# Side-chain swaps in a minibinder against YhbY

The target is the bacterial ribosome assembly RNA-binding protein YhbY: MYLAGKEARHLRGLGHHLSPLVMIGKDGVTDNLTAALEAVLTAHELVKVKIQDGCPFAREEAAELLAQKTKSRIAQIIGKTFLLFRENKEQKEDKKIKLPKGK

The starting design is a 94-residue minibinder: SEEDERLARRILEFLQSEEVKEIFRELRKSGKVTREAQYEAEGKFMELFEKRFGDEVDGSAFLPRIDEDGDITLALMVQLRSGTALDFTKTYPN

A model of the two together, with the target as the first chain:
Amino acid sequence: MYLAGKEARHLRGLGHHLSPLVMIGKDGVTDNLTAALEAVLTAHELVKVKIQDGCPFAREEAAELLAQKTKSRIAQIIGKTFLLFRENKEQKEDKKIKLPKGK
Amino acid sequence: SEEDERLARRILEFLQSEEVKEIFRELRKSGKVTREAQYEAEGKFMELFEKRFGDEVDGSAFLPRIDEDGDITLALMVQLRSGTALDFTKTYPN
Repeated sequence: MYLAGKEARHLRGLGHHLSPLVMIGKDGVTDNLTAALEAVLTAHELVKVKIQDGCPFAREEAAELLAQKTKSRIAQIIGKTFLLFRENKEQKEDKKIKLPKGK
Repeated sequence: SEEDERLARRILEFLQSEEVKEIFRELRKSGKVTREAQYEAEGKFMELFEKRFGDEVDGSAFLPRIDEDGDITLALMVQLRSGTALDFTKTYPN
């Protein structure tokens, strides 16, 4: 579920400038939000999610639940955001995110 | 609900606005669209959307795609506070 070491550091670097394409509000983690996150993960592999004010989930709780539901891994939790990573093996080679060896 | 319908119309008008069209025109000016250019366009869009609708929507997801002709198709899912989910699709021709 959680990435660590070299892999996490690499993804945090890539994710630093990403805008959060997915935002979680007061209704928390809904089926519609999860379905939308699936589409974004397929297209981008690395996605920043923002937790808005009023969300009933703690940031770790939301990140873990969404990672479980989407079968993605958590690269970072910081402030009101977290980074999710899921390899898309069908993605074009020039768009794939390559992780460093050894984790 | 009637409140949901008014919000949906406002979002649609926003997607048709010159502000949004300019974001995608700028993206295409660079010739081949780079990853950095796409990230910048996505950031500009999310900044505008959050500013206009951030207090009125419960959740959102945003995914632009660029086809081989340079057309941009935006998929936007919005979760309203009522529990209603709206899906918007808009194409910005080259």

The site centers on the target segment from L21 to G25, whose backbone pairs with the binder's first strand. On one side, the binder's third helix reaches target L18 and H44. On the other, its second and third strands meet the target helix carrying N32, L33 and A36. All structures and outcomes described here come from calculation, and none has been measured.

## Trial 1. S60W

Computed binding is essentially unchanged by S60W. Binder position 60, in the first strand, keeps its backbone hydrogen bond to target M23, and the tryptophan also packs against that residue. Binder M46 and E50 lose their contacts with M23, so the ring may simply replace existing packing. The starting design is retained.

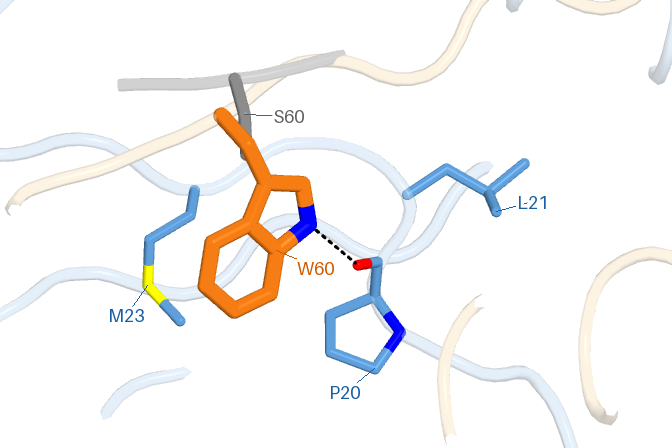
S60W near target P20, L21 and M23, with the old side chain in gray, the new one in orange and target residues in blue. Each close-up shows one of several predicted models, with close polar atoms joined by dashes; a bond that most other predictions lack is treated as absent in the text.

## Trial 2. A61E

A61E is strongly disfavored by the calculation and is discarded. The original alanine, in the first strand, lightly grazes target L21, V22, A36 and V40, whereas the glutamate variant cannot be placed on the target with confidence. This nonpolar recess probably cannot accommodate a longer, charged side chain.

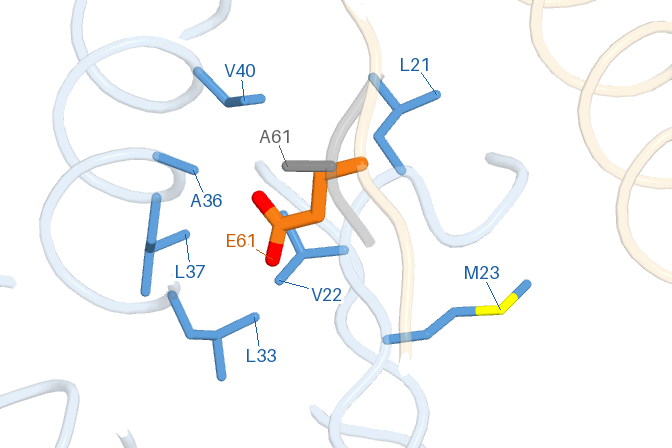
A61E, laid onto the earlier design's pose, among target L21, V22, A36 and V40.

## Trial 3. F62V

With F62V, computed binding goes up sharply, making this the best design so far. Both residues pack against target L21 and hydrogen-bond to its backbone. The differences lie elsewhere: binder R35 now reaches target H44, I97 and the backbone of K95, although some other contacts lapse. Valine suits a strand, and its smaller size may let the neighboring third helix settle against the target.

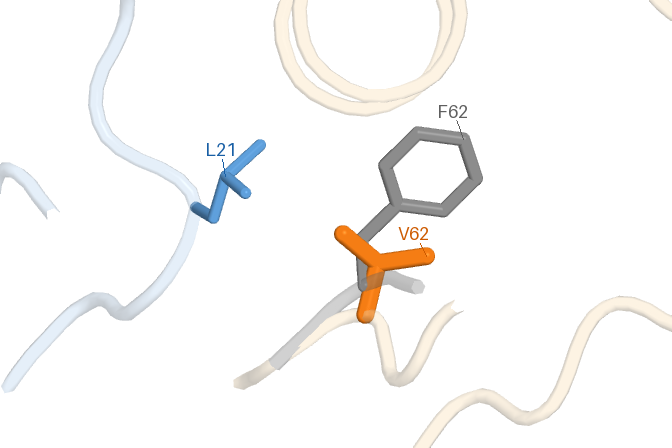
F62V beside target L21.

## Trial 4. Y39I+D58N+L63F

Y39I+D58N+L63F sends computed binding far down and is not kept. In the third helix, binder Y39 lies against target L18, S19, L21 and H44 and hydrogen-bonds to the backbone of S19 and K48. Isoleucine retains only L18 and a backbone bond to S19, and binder R35 also disengages. In the first strand, N58 removes a negative charge near target D27, while F63 contacts A43 in place of A36 and A39. This trial alone cannot apportion the loss.

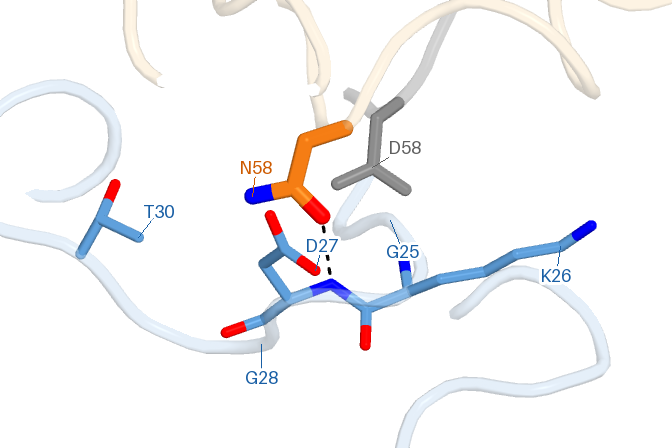
D58N beside target G25, K26 and D27.

## Trial 5. E42L+S60W+L63I

The calculation neither favors nor disfavors E42L+S60W+L63I, so the F62V design stays. Binder L42 trades a hydrogen bond to target H44 for packing on L21, W60 rests against M23 and Q52, and I63 adds V40 to its nonpolar neighbors. The added packing may be offset by losses, which include the contacts of binder Y39 and E47 with target S19.

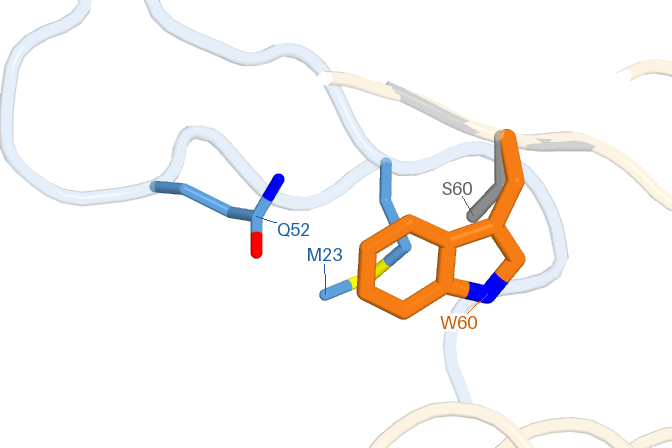
S60W against target M23 and Q52.

## Trial 6. A61Y

Computed binding goes down with A61Y, which is set aside. The tyrosine keeps the alanine's contact with target V22 and extends to N32, L33 and A36, but binder D58 and P64 lose contacts on either side of it. Together with A61E, this suggests that a large side chain here wedges the strand away from the target.

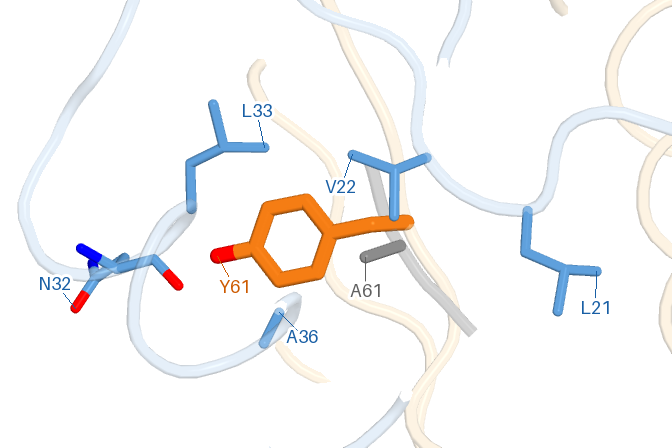
A61Y among target V22, N32, L33 and A36.

## Trial 7. Q38S+M46F+V62F

Q38S+M46F+V62F is heavily disfavored and goes no further. In the third helix, S38 gives up the glutamine's contact with target H44, and F46 shifts from L21 toward S19 and P20 while still touching M23. With phenylalanine back at 62, binder R35 no longer packs on target H44 or I97. This fits a reversal of trial 3, though the other swaps may contribute.

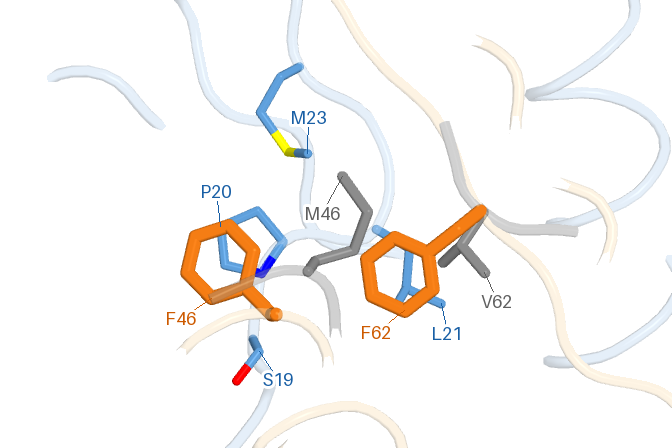
M46F and V62F around target S19, P20, L21 and M23.

## Trial 8. M46I+V62F+L63F

A large drop in computed binding follows M46I+V62F+L63F, and the variant is dropped. Binder I46 touches target S19 and L21 but loses M23, and F63 moves from A36 toward V40. As in trial 7, R35 loses its packing and Y39 its bond to the target S19 backbone. The shared F62 is a plausible cause, but it is not isolated here.

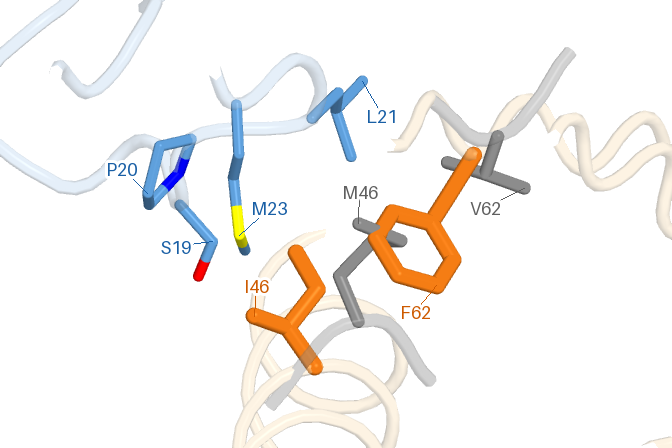
M46I and V62F near target S19, L21 and M23.

## Trial 9. M46L

M46L leaves computed binding about level, and methionine is retained. From the binder's third helix, leucine covers target L21 and M23 just as methionine does. Either nonpolar side chain appears adequate for this hydrophobic patch, despite small contact changes nearby.

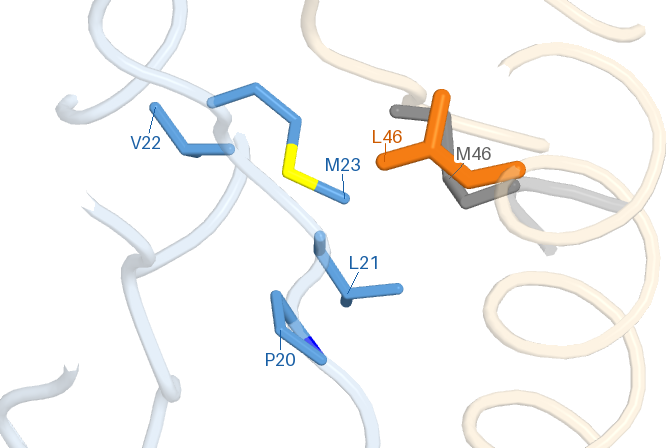
M46L over target L21 and M23.

## Trial 10. R35H+E50P+M77E

The calculation strongly disfavors R35H+E50P+M77E, and none of these swaps is kept. Binder H35 still touches target H44 and K95, but lacks the arginine's contact with I97 and its bond to the K95 backbone. P50 loses the hydrogen bond to target Q52 and may distort the third helix. In the second strand, E77 touches A36 instead of N32 and L33. Any of these changes could contribute.

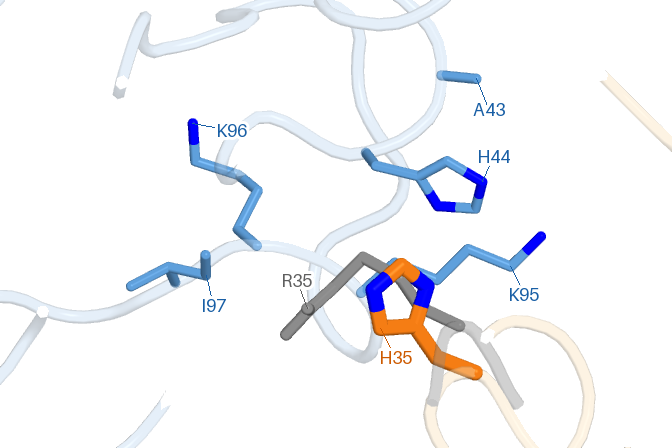
R35H near target H44, K95 and I97.

## Trial 11. M77E

On its own, M77E is disfavored, so methionine stays. Binder M77 packs against target N32 and L33, whereas glutamate only skims N32 and A36. A carboxylate is probably a poor match for this largely nonpolar helix face. The loss is smaller than in trial 10, suggesting that R35H, E50P or both also carry a cost.

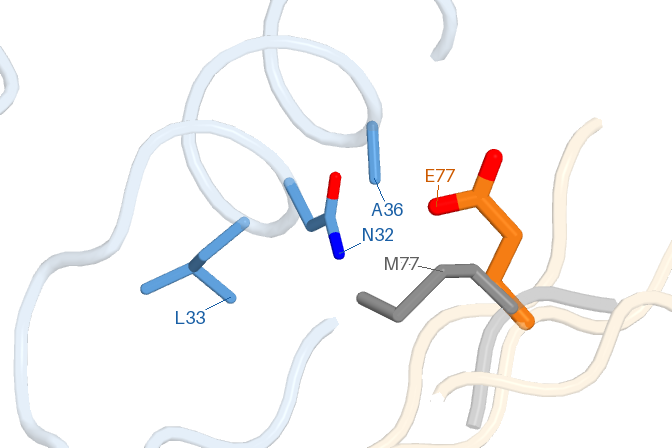
M77E facing target N32, L33 and A36.

## Trial 12. A85V

A85V makes no appreciable difference to computed binding and is not adopted. In the binder's third strand, both alanine and valine rest against target N32. The larger side chain finds no new partner, and gains elsewhere come with the loss of binder P64's packing on target V40 and A43.

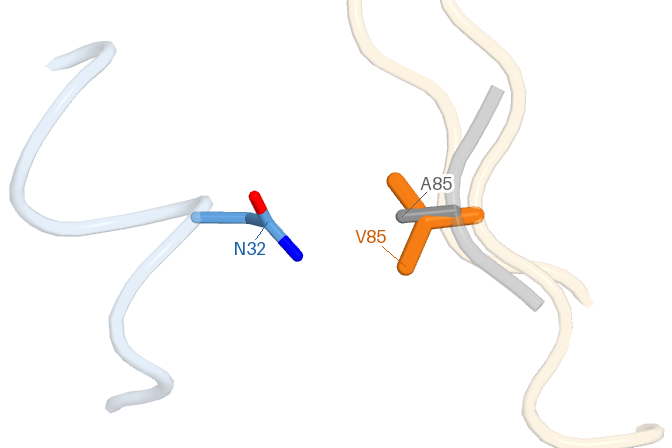
A85V beside target N32.

## Trial 13. Y39I

Y39I alone lowers computed binding, and tyrosine is kept. Of the tyrosine's contacts with target L18, S19, L21, H44 and K48, isoleucine preserves only L18. A short aliphatic side chain apparently cannot replace the broad ring and its hydroxyl. This swap probably explains part of the larger drop in trial 4.

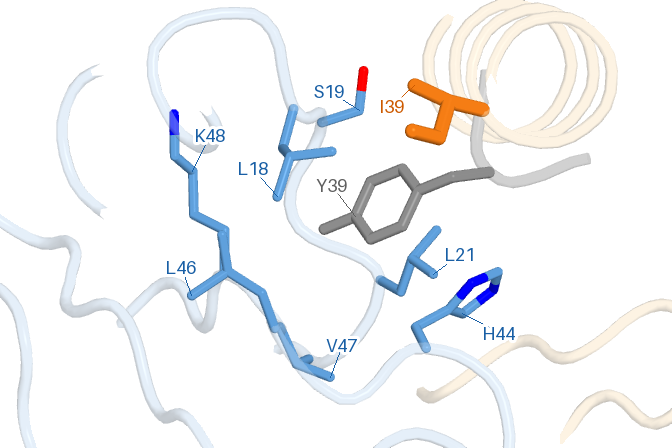
Y39I among target L18, S19, L21, H44 and K48.

## Trial 14. D58S

D58S is favored by the calculation and joins F62V in the best design so far. The aspartate bonds to the backbone of target K26 and D27 but sits close to the negative charge of D27. Serine hydrogen-bonds to D27 and pairs backbone to backbone with G25, while binder E50 gains a salt bridge to target K50. Relief of charge repulsion is a likely factor. D58N also removes the charge, but its companions in trial 4 obscure its effect.

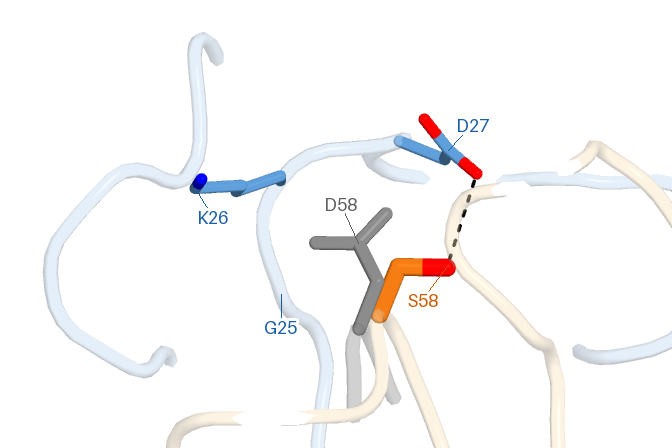
D58S beside target G25, K26 and D27.

## Trial 15. V33F+Q79N+R81L

Computed binding goes up with V33F+Q79N+R81L, and all three swaps are carried forward. In the second strand, binder N79 hydrogen-bonds to target T30 and N32, where glutamine reaches only T30. L81 removes a positive charge from a loop near target K26, and F33, in another loop, just brushes K95. Better hydrogen bonding and reduced repulsion are both plausible, but no swap can be credited individually.

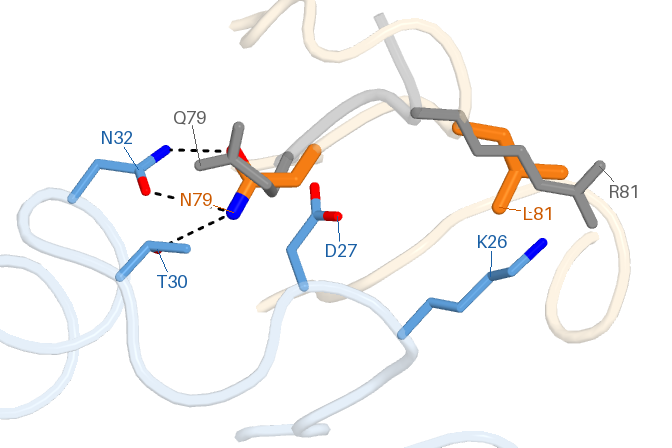
Q79N and R81L near target K26, T30 and N32.

## Trial 16. L12R

The calculation is indifferent to L12R, and leucine remains. Position 12 lies in the binder's first helix, where neither residue makes a lasting contact with the target, which probably explains the lack of effect.

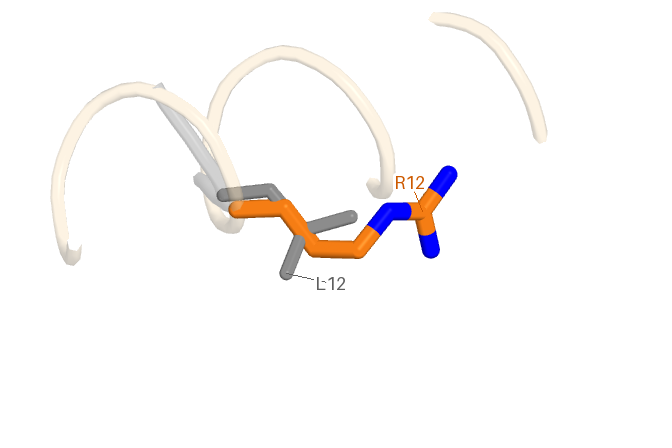
L12R, with no target residue close enough to be drawn.

## Trial 17. E42L+V62F+N79D

Computed binding falls steeply with E42L+V62F+N79D, which is discarded. Binder L42 loses the hydrogen bond to target H44, while D79 keeps those to T30 and N32. F62 adds contact with target M23, yet binder R35 loses its packing on H44 and Y39 its bonds to the S19 and K48 backbone. Again the third helix loosens in a variant carrying F62, although the other swaps may share responsibility.

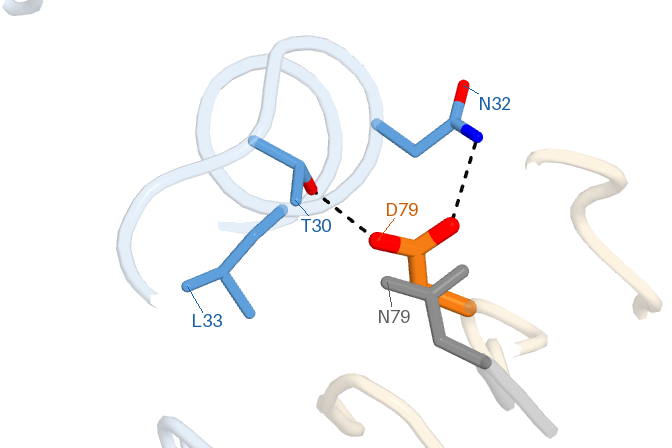
N79D beside target T30 and N32.

## Trial 18. E47A

E47A holds computed binding roughly steady and is not taken up. Binder E47, in the third helix, packs against and hydrogen-bonds to target S19, and alanine does neither. This contact therefore seems dispensable, perhaps because water can satisfy the same polar groups.

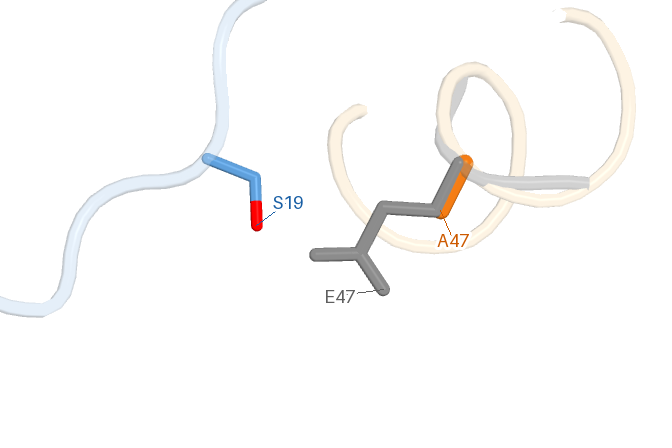
E47A near target S19.

## The final design

The best design overall is that of trial 15, carrying V33F+D58S+F62V+Q79N+R81L. Its interface is predicted with confidence, and its computed binding is far above that of the start.

Its sequence is: SEEDERLARRILEFLQSEEVKEIFRELRKSGKFTREAQYEAEGKFMELFEKRFGDEVSGSAVLPRIDEDGDITLALMVNLLSGTALDFTKTYPN

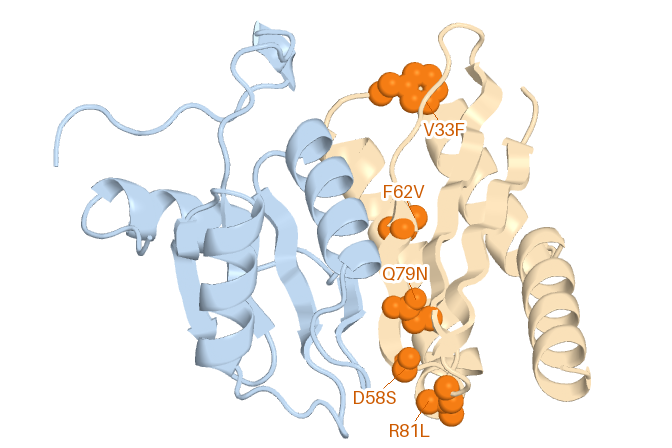
The final complex, with the target in pale blue, the binder in pale orange and the side chains that differ from the start as orange spheres.

## What YhbY wants from a binder

The predictions favor a binder strand whose positions 58, 60 and 62 pair with the backbone of target G25, M23 and L21. Compact side chains suit it: serine at 58 beside target D27, alanine at 61 against V22, and valine at 62 on L21.

In the third helix, they favor tyrosine at 39, with methionine or leucine at 46 covering target L21 and M23. Binder R35 reaching target H44, K95 and I97 accompanies the largest gain, though its own contribution is not isolated. Against the target helix, methionine is preferred to glutamate at 77. N79, which bonds to target T30 and N32, is favored as part of a set with F33 and L81.

The predictions argue against bulk or charge at 61, phenylalanine at 62, isoleucine at 39 and, probably, like charges facing target D27 or K26. Extra contacts are not sufficient in themselves: tryptophan at 60 brings no computed gain, and tyrosine at 61 touches more of the target yet lowers predicted binding.